# Mutating an antibody Fv against a copper chaperone

The target is a copper chaperone from Candidatus Kryptonia, possibly a single domain of it: MNKLTLTVEGMTCHHCEMTIEKAVKQLKNVVSAKADHMNKTLEIIYTGELKIDDVKQKVEEVGYKVLV

The starting Fv, with heavy (H:) and light (L:) chains each numbered sequentially: VH: QVQLKQSGPGLVQPSQSLSITCTVSGFSLTDYSVHWVRQSPGKGLEWLGVIYTGGNANYNTPFTSRLSINKDNSKSQVFFKMNSLQSNDTAIYYCARGAYPGGLLLEYWGQGTLVTVSA VL: DILLTQSPVILSVSPGERVSFSCRASQSVGDFLHWYQQRTNGSPRLLIKYISQLADGIPSRFSGSGSGTDFTLSINSVESEDIADYYCQQRSGAIITFGAGTKLELK

Backbone model:
């Protein structure tokens, strides 16, 4: 299992976290996702291949921004 | 100063296509999404879709078959095209800048484009 | 889709009165409830974000409250410039929807 941690701008509450986690879990190979609005982090546990650009797109679709 | 300026009003015959250009200033299309919303007496404010910073679009379900949103980042222009207009598509069409980060907020709106579909 | 029901359709008040606008969601929308003002011949203007946060440049006489499915916009002392239509907005995933609006008019 692989781990990816990203910085995400725009989370202000637990509902933001759940929205991002639900969106990212739609991606193939994602096992779990945990967002933390206090630390501005998104932690993804995944198998196989996961493209960062796909994560960035999913996060943008629900109104947040992954910082590069 | 953030501005969104829309191309002018249109009279459209039934079954024809609508094209609106939204020209933005005060921000980059690589940093912010642009949304489209229309307003009609029958349906009020109706979200149509969005073009994201990366150039992909998402459309509200009723419009997926006839709506296309594209942009040119270097010209600061967003292009709205909707096909097969009918009389119930008569509305004021707005472009609006999405707020990042967070919430799918529409902070800045264009002046609107009145579109009338003749009977 | 989540339906937003705004009531009443029309509010008629005297200057200086307190008014409240109701927005009810068919399902919980969490904190993702926002309010817009639209004056005659104008574009919508963001008024309140995240239930209760004033947008930049919005006078303090405006306030928002609520949770879950029931939300309220209030003006504590109505001024003539507040004559407008008021809309609530929510998001569900990537989809945005609006209420049908409430018209504020002066007696």
């Amino acid at each position: 299992m692989n781990k990816l941690t990203l910085t995400v701008e725009g989370m202000t509450c637990h509902h933001c976290e759940m929205t991002i986690e639900k969106a990212v879990k739609q991606l193939k190979n994602v096992v779990s996702a945990k967002a933390d609005h206090m630390n501005k982090t998104l932690e993804i546990i995944y198998t196989g291949e996961l493209k960062i650009d796909d994560v960035k797109q999913k996060v943008e679709e629900v109104g947040y921004k992954v910082l590069v | 100063q953030v501005q969104l300026k829309q191309s002018g009003p249109g009279l459209v015959q039934p079954s024809q296509s609508l094209s609106i250009t939204c020209t933005v200033s005060g921000f980059s299309l690589t940093d912010y999404s642009v949304h489209w919303v229309r307003q009609s007496p029958g349906k009020g404010l109706e979200w149509l879709g969005v073009i994201y910073t990366g150039g992909n679009a998402n459309y509200n379900t009723p419009f997926t078959s006839r709506l296309s949103i594209n942009k040119d980042n270097s010209k600061s222009q967003v292009f709205f095209k909707m096909n097969s207009l009918q009389s119930n598509d008569t509305a004021i069409y707005y472009c609006a800048r999405g707020a990042y980060p967070g919430g799918l907020l529409l902070e800045y709106w264009g002046q609107g484009t009145l579109v009338t579909v003749s009977a | 889709d989540i339906l937003l029901t705004q009531s009443p359709v029309i509010l008629s008040v005297s200057p200086g009165e307190r008014v409240s606008f109701s927005c009810r969601a068919s399902q919980s929308v969490g904190d993702f409830l926002h309010w817009y003002q639209q004056r005659t011949n104008g574009s919508p203007r963001l008024l309140i974000k995240y239930i209760s946060q004033l947008a930049d440049g919005i006078p303090s006489r405006f306030s928002g409250s609520g949770s879950g499915t029931d939300f309220t916009l209030s003006i504590n002392s109505v001024e003539s410039e507040d004559i407008a239509d008021y809309y609530c907005q929510q998001r569900s995933g990537a989809i945005i929807t609006f209420g049908a609006g409430t018209k504020l008019e002066l007696k």

All structures here are computed, so every effect on binding is a prediction rather than a measurement.

1. Here H:T53R with L:G30S sharply lowers predicted binding. In the starting design, H:Thr53 of CDR-H2 lies against target Glu60 and hydrogen bonds to it through both backbone and side chain, while L:Gly30 only grazes target His15. The candidate has no reliable pose. Arginine might seem a natural partner for glutamate, but it may be too long to replace threonine's close fit. Neither mutation is kept.

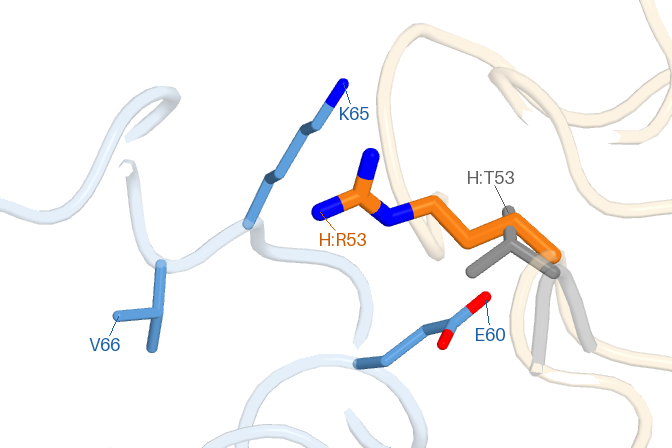
H:T53R overlaid on the earlier pose near target Glu60, Lys65 and Val66, with the old side chain gray, the new one orange and target residues blue. Throughout, dashed lines are the polar contacts of just the one model drawn; the text goes by what most predictions agree on, which may be fewer bonds.

2. In the H:Y100T and L:R91H variant, predicted recognition of the target is much poorer, and the model cannot place the Fv with confidence. H:Tyr100 in CDR-H3 has no steady contact to lose at this stage. L:Arg91 in CDR-L3, however, rests on target Val62 and hydrogen bonds to its backbone, which the shorter histidine may not reach. The starting design stays.

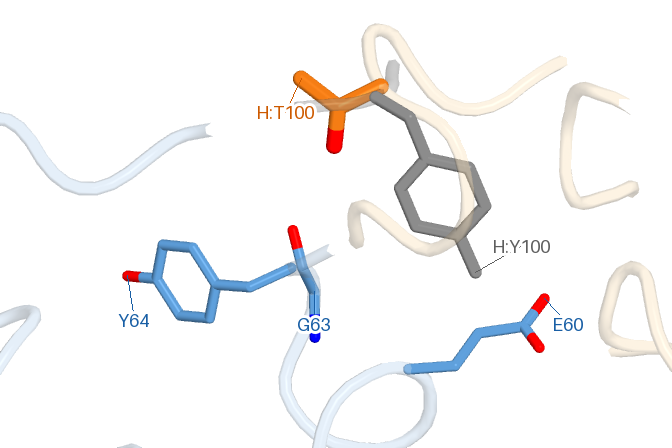
H:Y100T overlaid on the earlier pose near target Glu60, Gly63 and Tyr64.

3. For the H:Y100H and L:F32M variant, binding probably deteriorates. Before the change, L:Phe32 in CDR-L1 covers target His15, Cys16 and Thr19; afterward, no dependable pose emerges. Flexible methionine may be a poor substitute for a flat ring, though the H:Tyr100 replacement could also contribute. Both mutations are dropped.

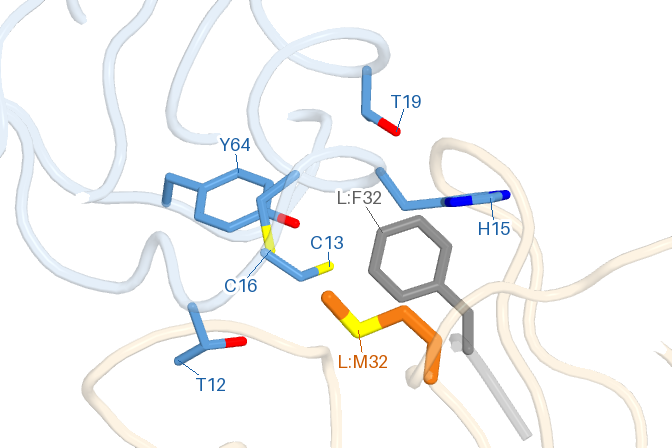
L:F32M near target His15, Cys16, Thr19 and Tyr64.

4. Here H:G54L with H:N56R raises predicted binding. In CDR-H2, H:Asn56 hydrogen bonds to target Gln57; arginine gives up that bond but still packs there and reaches target Asp54 for a salt bridge. Where glycine only brushes target Glu60, H:Leu54 also skims Asp53, Lys56 and Gln57. H:Tyr52 gains packing on Gln57, while L:Phe32 loses it on Thr19. A long, positive side chain plausibly suits this acid-rich helix, although the mutations share the credit. This becomes the best design so far.

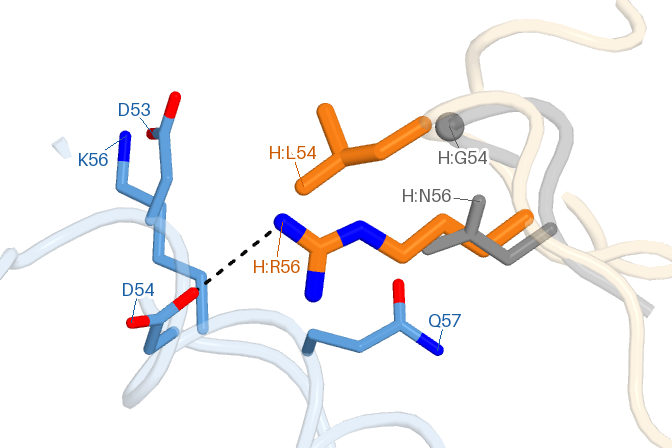
H:N56R and H:G54L beside target Asp53, Asp54, Lys56 and Gln57.

5. In the H:R56S and L:G93Q variant, predicted recognition is poorer, with no trustworthy pose. Serine lacks the charge and reach that H:Arg56 uses to meet target Asp54 and Gln57. Glutamine also adds bulk in CDR-L3, where L:Gly93 sits just within touch of target Glu61 and Val62. Either could matter, and candidate 4 stands.

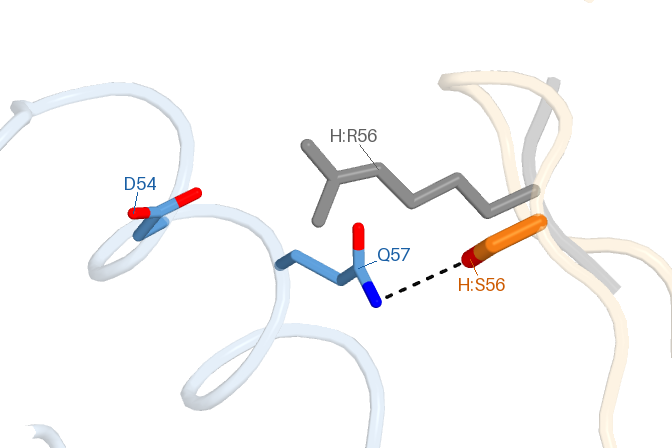
H:R56S near target Asp54 and Gln57.

6. For the H:R56Q and H:P101E variant, binding probably deteriorates severely. The pose becomes uncertain, but the old contacts suggest why. Neutral glutamine cannot keep the salt bridge to target Asp54, and replacing H:Pro101, which lies on target Glu9 and Gly10, would put an acid beside an acid. The pair is discarded.

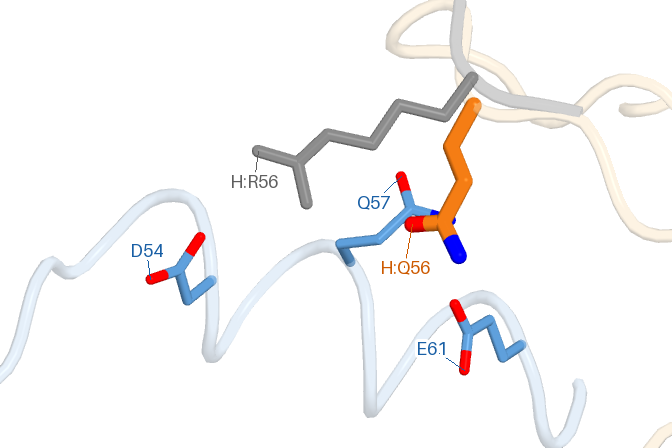
H:R56Q overlaid on the earlier pose near target Asp54, Gln57 and Glu61.

7. Here H:L54G with H:L104G greatly lowers predicted binding, leaving no convincing pose. The first mutation restores the original glycine at a site of light contact. The second strips away the CDR-H3 leucine that nestles against target Val62 and Gly63. Losing that hydrophobic packing seems the likelier cause, though it is not tested alone. Both leucines stay.

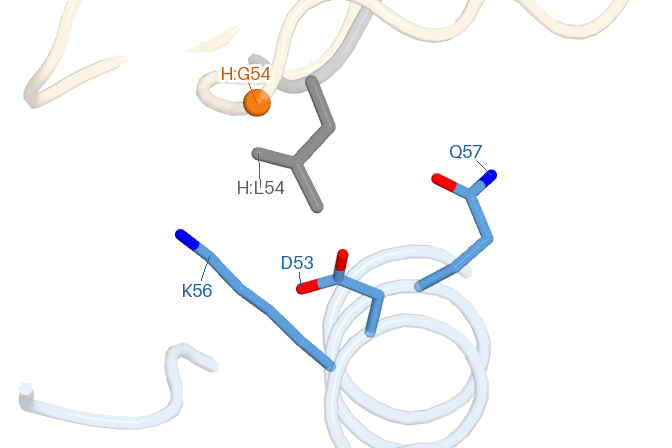
H:L54G near target Asp53, Lys56 and Gln57.

8. In the H:Y52D and H:G103H variant, predicted recognition is far poorer, and the Fv finds no settled position. H:Tyr52 normally spreads its ring over target Gln57, Glu60 and Glu61. Aspartate would remove that surface and face the glutamates with a like charge. Histidine might also disturb the backbone-to-backbone hydrogen bond between H:Gly103 and target Gly63. Neither change is retained.

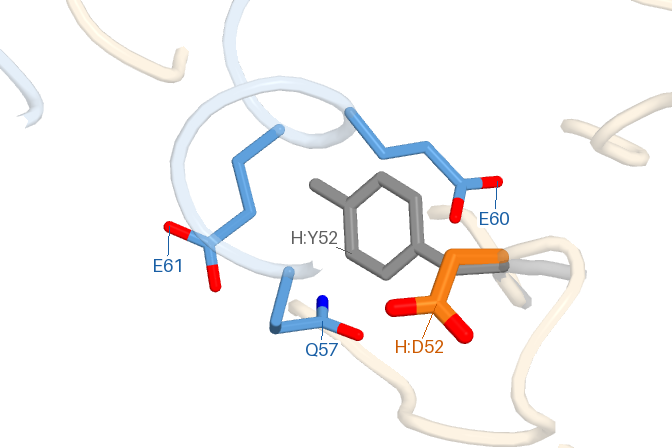
H:Y52D overlaid on the earlier pose near target Gln57, Glu60 and Glu61.

9. For the H:G103L and L:F32W variant, binding probably persists about unchanged. H:Leu103 loses glycine's backbone bond and only brushes target Gly63 and Tyr64. L:Trp32 leans on target Thr19 instead of His15 and Cys16, and L:Ala94 stops packing on target Glu61. The Gly63 bond thus appears dispensable in this combination, but with no clear gain, candidate 4 remains the best design so far.

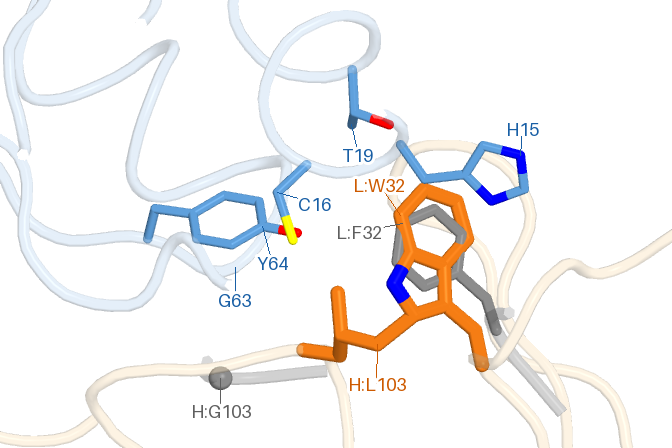
L:F32W and H:G103L near target His15, Cys16, Thr19, Gly63 and Tyr64.

10. Here H:Y52E with H:R56T steeply lowers predicted binding. No reliable pose replaces the tyrosine's packing on target Gln57, Glu60 and Glu61 or the arginine's bridge to Asp54. Together the mutations add a negative charge and remove a positive one opposite an acidic helix, so repulsion is a reasonable inference. They are set aside.

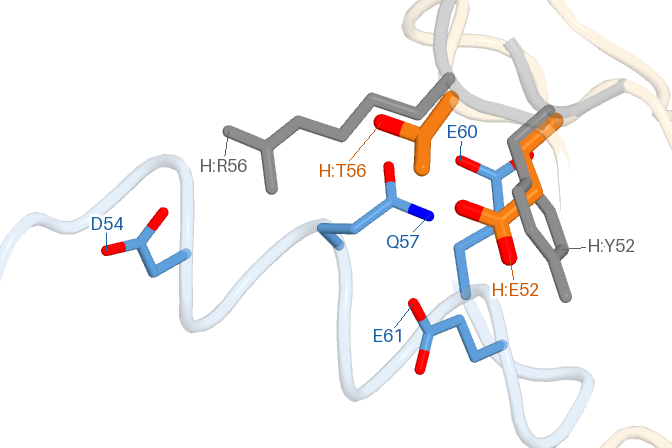
H:Y52E and H:R56T overlaid on the earlier pose near target Asp54, Gln57, Glu60 and Glu61.

11. In the H:Y100R and L:A94N variant, predicted recognition is poorer. H:Tyr100 by now rests on target Lys65. Arginine keeps that packing and forms a salt bridge with target Glu9, but also brings its charge close to the lysine's. L:Asn94 packs on target Glu61 as alanine does, while H:Tyr52 loses its packing on Gln57. A new salt bridge may not pay when a like charge is next door. Candidate 4 stays.

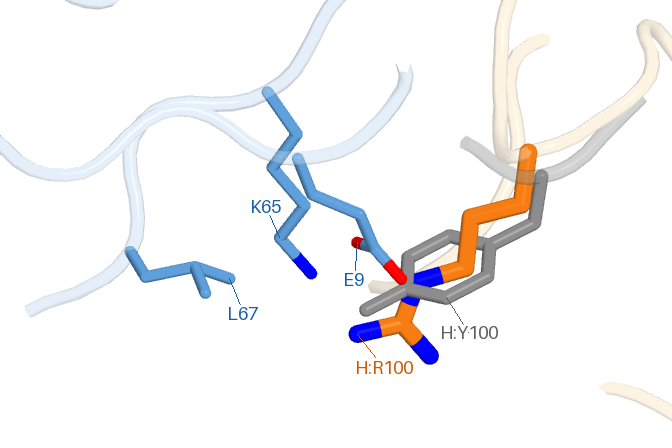
H:Y100R beside target Glu9, Lys65 and Leu67.

12. For the H:P101A and H:L104G variant, binding probably deteriorates a great deal, and the pose is unresolved. Both mutations trim CDR-H3 side chains: the proline against target Glu9 and Gly10, and the leucine against Val62 and Gly63. Besides removing contact surface, this may loosen the loop, since proline restrains a backbone and glycine frees it. Neither carries forward.

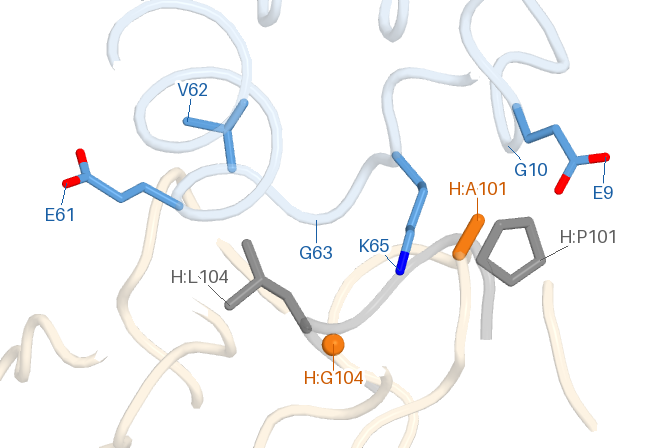
H:P101A and H:L104G near target Glu9, Gly10, Val62 and Gly63.

13. Here H:Y52L with H:P101E lowers predicted binding, again without a dependable pose. Leucine is hydrophobic but lacks the broad face that tyrosine presents to target Gln57, Glu60 and Glu61. Glutamate in place of H:Pro101 again risks repelling target Glu9. The two effects cannot be separated, and both mutations are dropped.

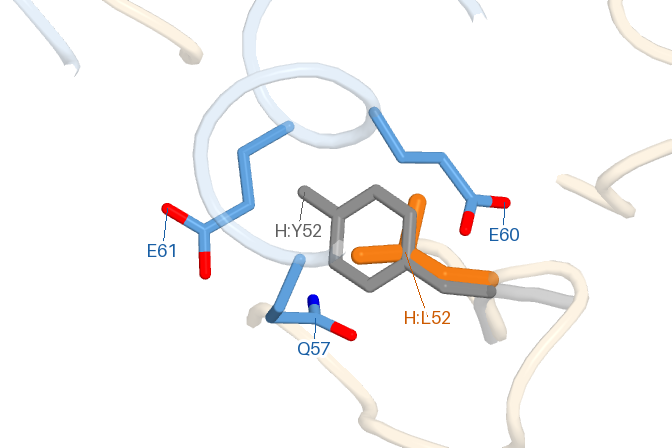
H:Y52L overlaid on the earlier pose near target Gln57, Glu60 and Glu61.

14. In the H:G102L and L:D31R variant, predicted recognition is much poorer, with no credible placement. H:Gly102 comes close enough to target Gly63 for their backbones to hydrogen bond, and a side chain may hinder that approach. The other mutation reverses a charge that lightly touches target Cys13 and His15. Candidate 4 is retained.

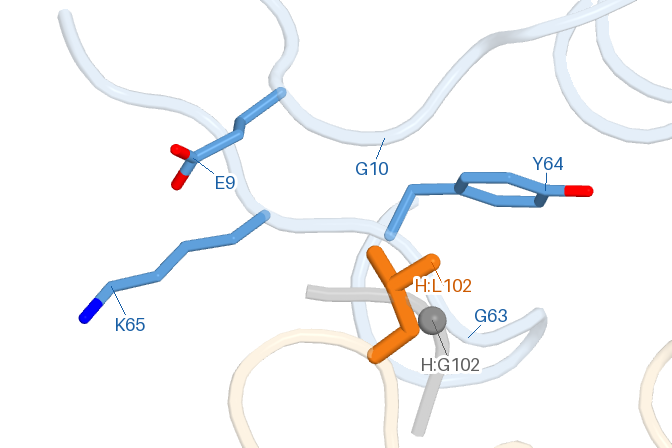
H:G102L near target Glu9, Gly63 and Tyr64.

15. For the H:D31F and L:G30Y variant, binding probably improves. L:Tyr30 packs against target His15, which glycine only grazes. In CDR-H1, H:Phe31 makes just the same faint contact with target Lys65 as aspartate, and elsewhere H:Leu54 settles onto target Asp53. An aromatic ring meeting the histidine is the most visible explanation, though neither mutation is isolated. This is now the best design so far.

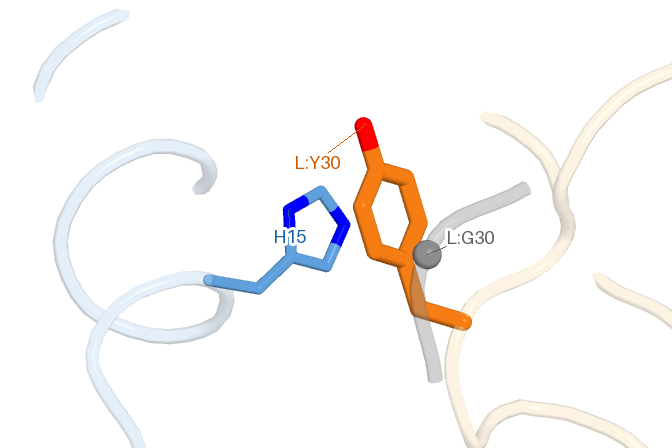
L:G30Y beside target His15.

16. Here H:Y100S with H:G102S strongly lowers predicted binding. In candidate 15, H:Tyr100 hydrogen bonds to target Glu9 and packs on both Glu9 and Lys65; serine retains only a slight touch of Lys65. H:Ser102 brushes target Gly63 but no longer Tyr64, and L:Ala94 loses its packing on target Glu61. Serine is probably too small to do the ring's work, and the loop may also need its glycine. Neither is adopted.

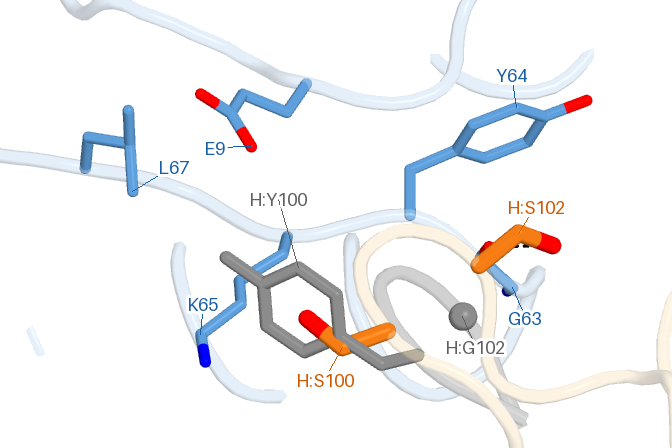
H:Y100S and H:G102S near target Glu9, Gly63, Tyr64 and Lys65.

17. In the H:Y52F and H:L104R variant, predicted recognition is far poorer. H:Phe52 still covers target Glu60 and Glu61 but not Gln57. H:Arg104 trades leucine's packing on target Val62 and Gly63 for a hydrogen bond to the Glu61 backbone. The H:Arg56 salt bridge and L:Ala94 packing also disappear. The new bond apparently cannot make up for these losses, so candidate 15 stands.

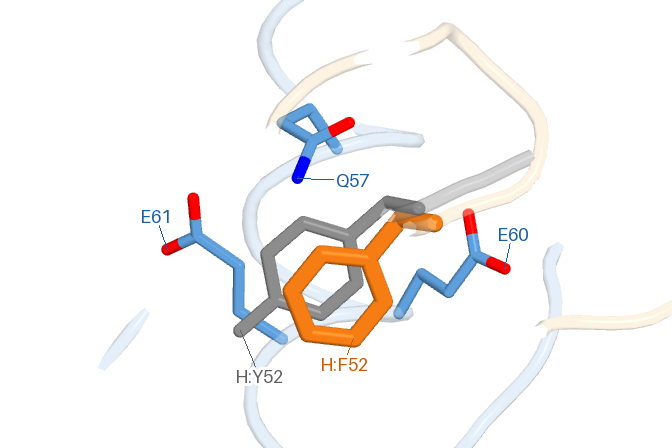
H:Y52F beside target Gln57, Glu60 and Glu61.

18. For the H:E107D and L:F32H variant, binding probably improves. Neither acid at H:107 makes steady target contact, and L:His32 only brushes target His15 and Tyr64, whereas phenylalanine packs on His15. H:Phe31 gains a backbone hydrogen bond with target Lys65, but H:Tyr100 loses its bond to Glu9 and L:Ala94 its packing on Glu61. These contacts do not readily explain the gain. Both mutations are kept.

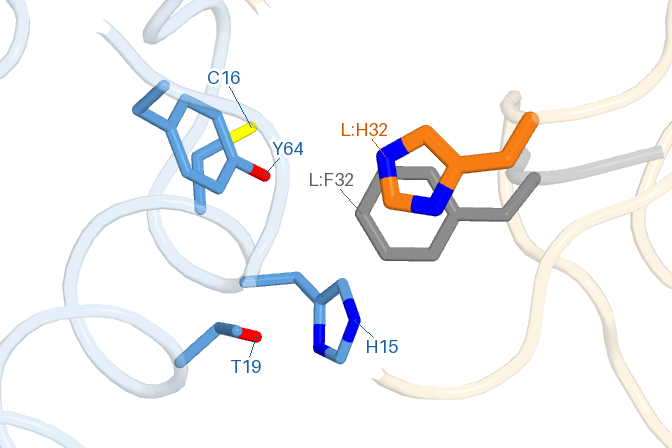
L:F32H near target His15, Cys16, Thr19 and Tyr64.

Candidate 18 is the best design overall, with a confidently modeled interface and far better predicted binding than the start. It carries H:D31F, H:G54L, H:N56R, H:E107D, L:G30Y and L:F32H.

Its sequence is: VH: QVQLKQSGPGLVQPSQSLSITCTVSGFSLTFYSVHWVRQSPGKGLEWLGVIYTLGRANYNTPFTSRLSINKDNSKSQVFFKMNSLQSNDTAIYYCARGAYPGGLLLDYWGQGTLVTVSA VL: DILLTQSPVILSVSPGERVSFSCRASQSVYDHLHWYQQRTNGSPRLLIKYISQLADGIPSRFSGSGSGTDFTLSINSVESEDIADYYCQQRSGAIITFGAGTKLELK

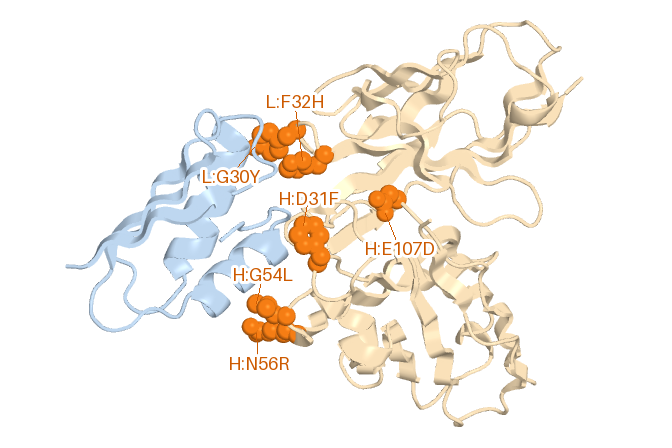
The final complex, with the target pale blue, the binder pale orange and side chains that differ from the start as orange spheres.

Against this target, the predictions favor covering the acidic helix with CDR-H2: a tyrosine at H:52 over Gln57, Glu60 and Glu61, a short hydrogen-bonding threonine at H:53 for Glu60, leucine at H:54 on Asp53, and a long arginine at H:56. That arginine ends up packing on Gln57 without its earlier salt bridge, so reach may matter as well as charge.

On the neighboring target loops, they favor aromatic rings at H:31 against Lys65, H:100 against Glu9 and Lys65, and L:30 against His15. H:Pro101 and H:Leu104 supply nonpolar packing on Glu9 and Gly63, with glycine preferred at H:102. L:Arg91 hydrogen bonds to the Val62 backbone and Tyr64, and L:Asp31 to Thr12, while L:32 accepts several kinds of ring.

The predictions disfavor acids facing the target's glutamates, a positive charge beside Lys65, and shrinking the side chains that pack at the interface. Because every candidate changes two residues, each single-position preference remains an inference.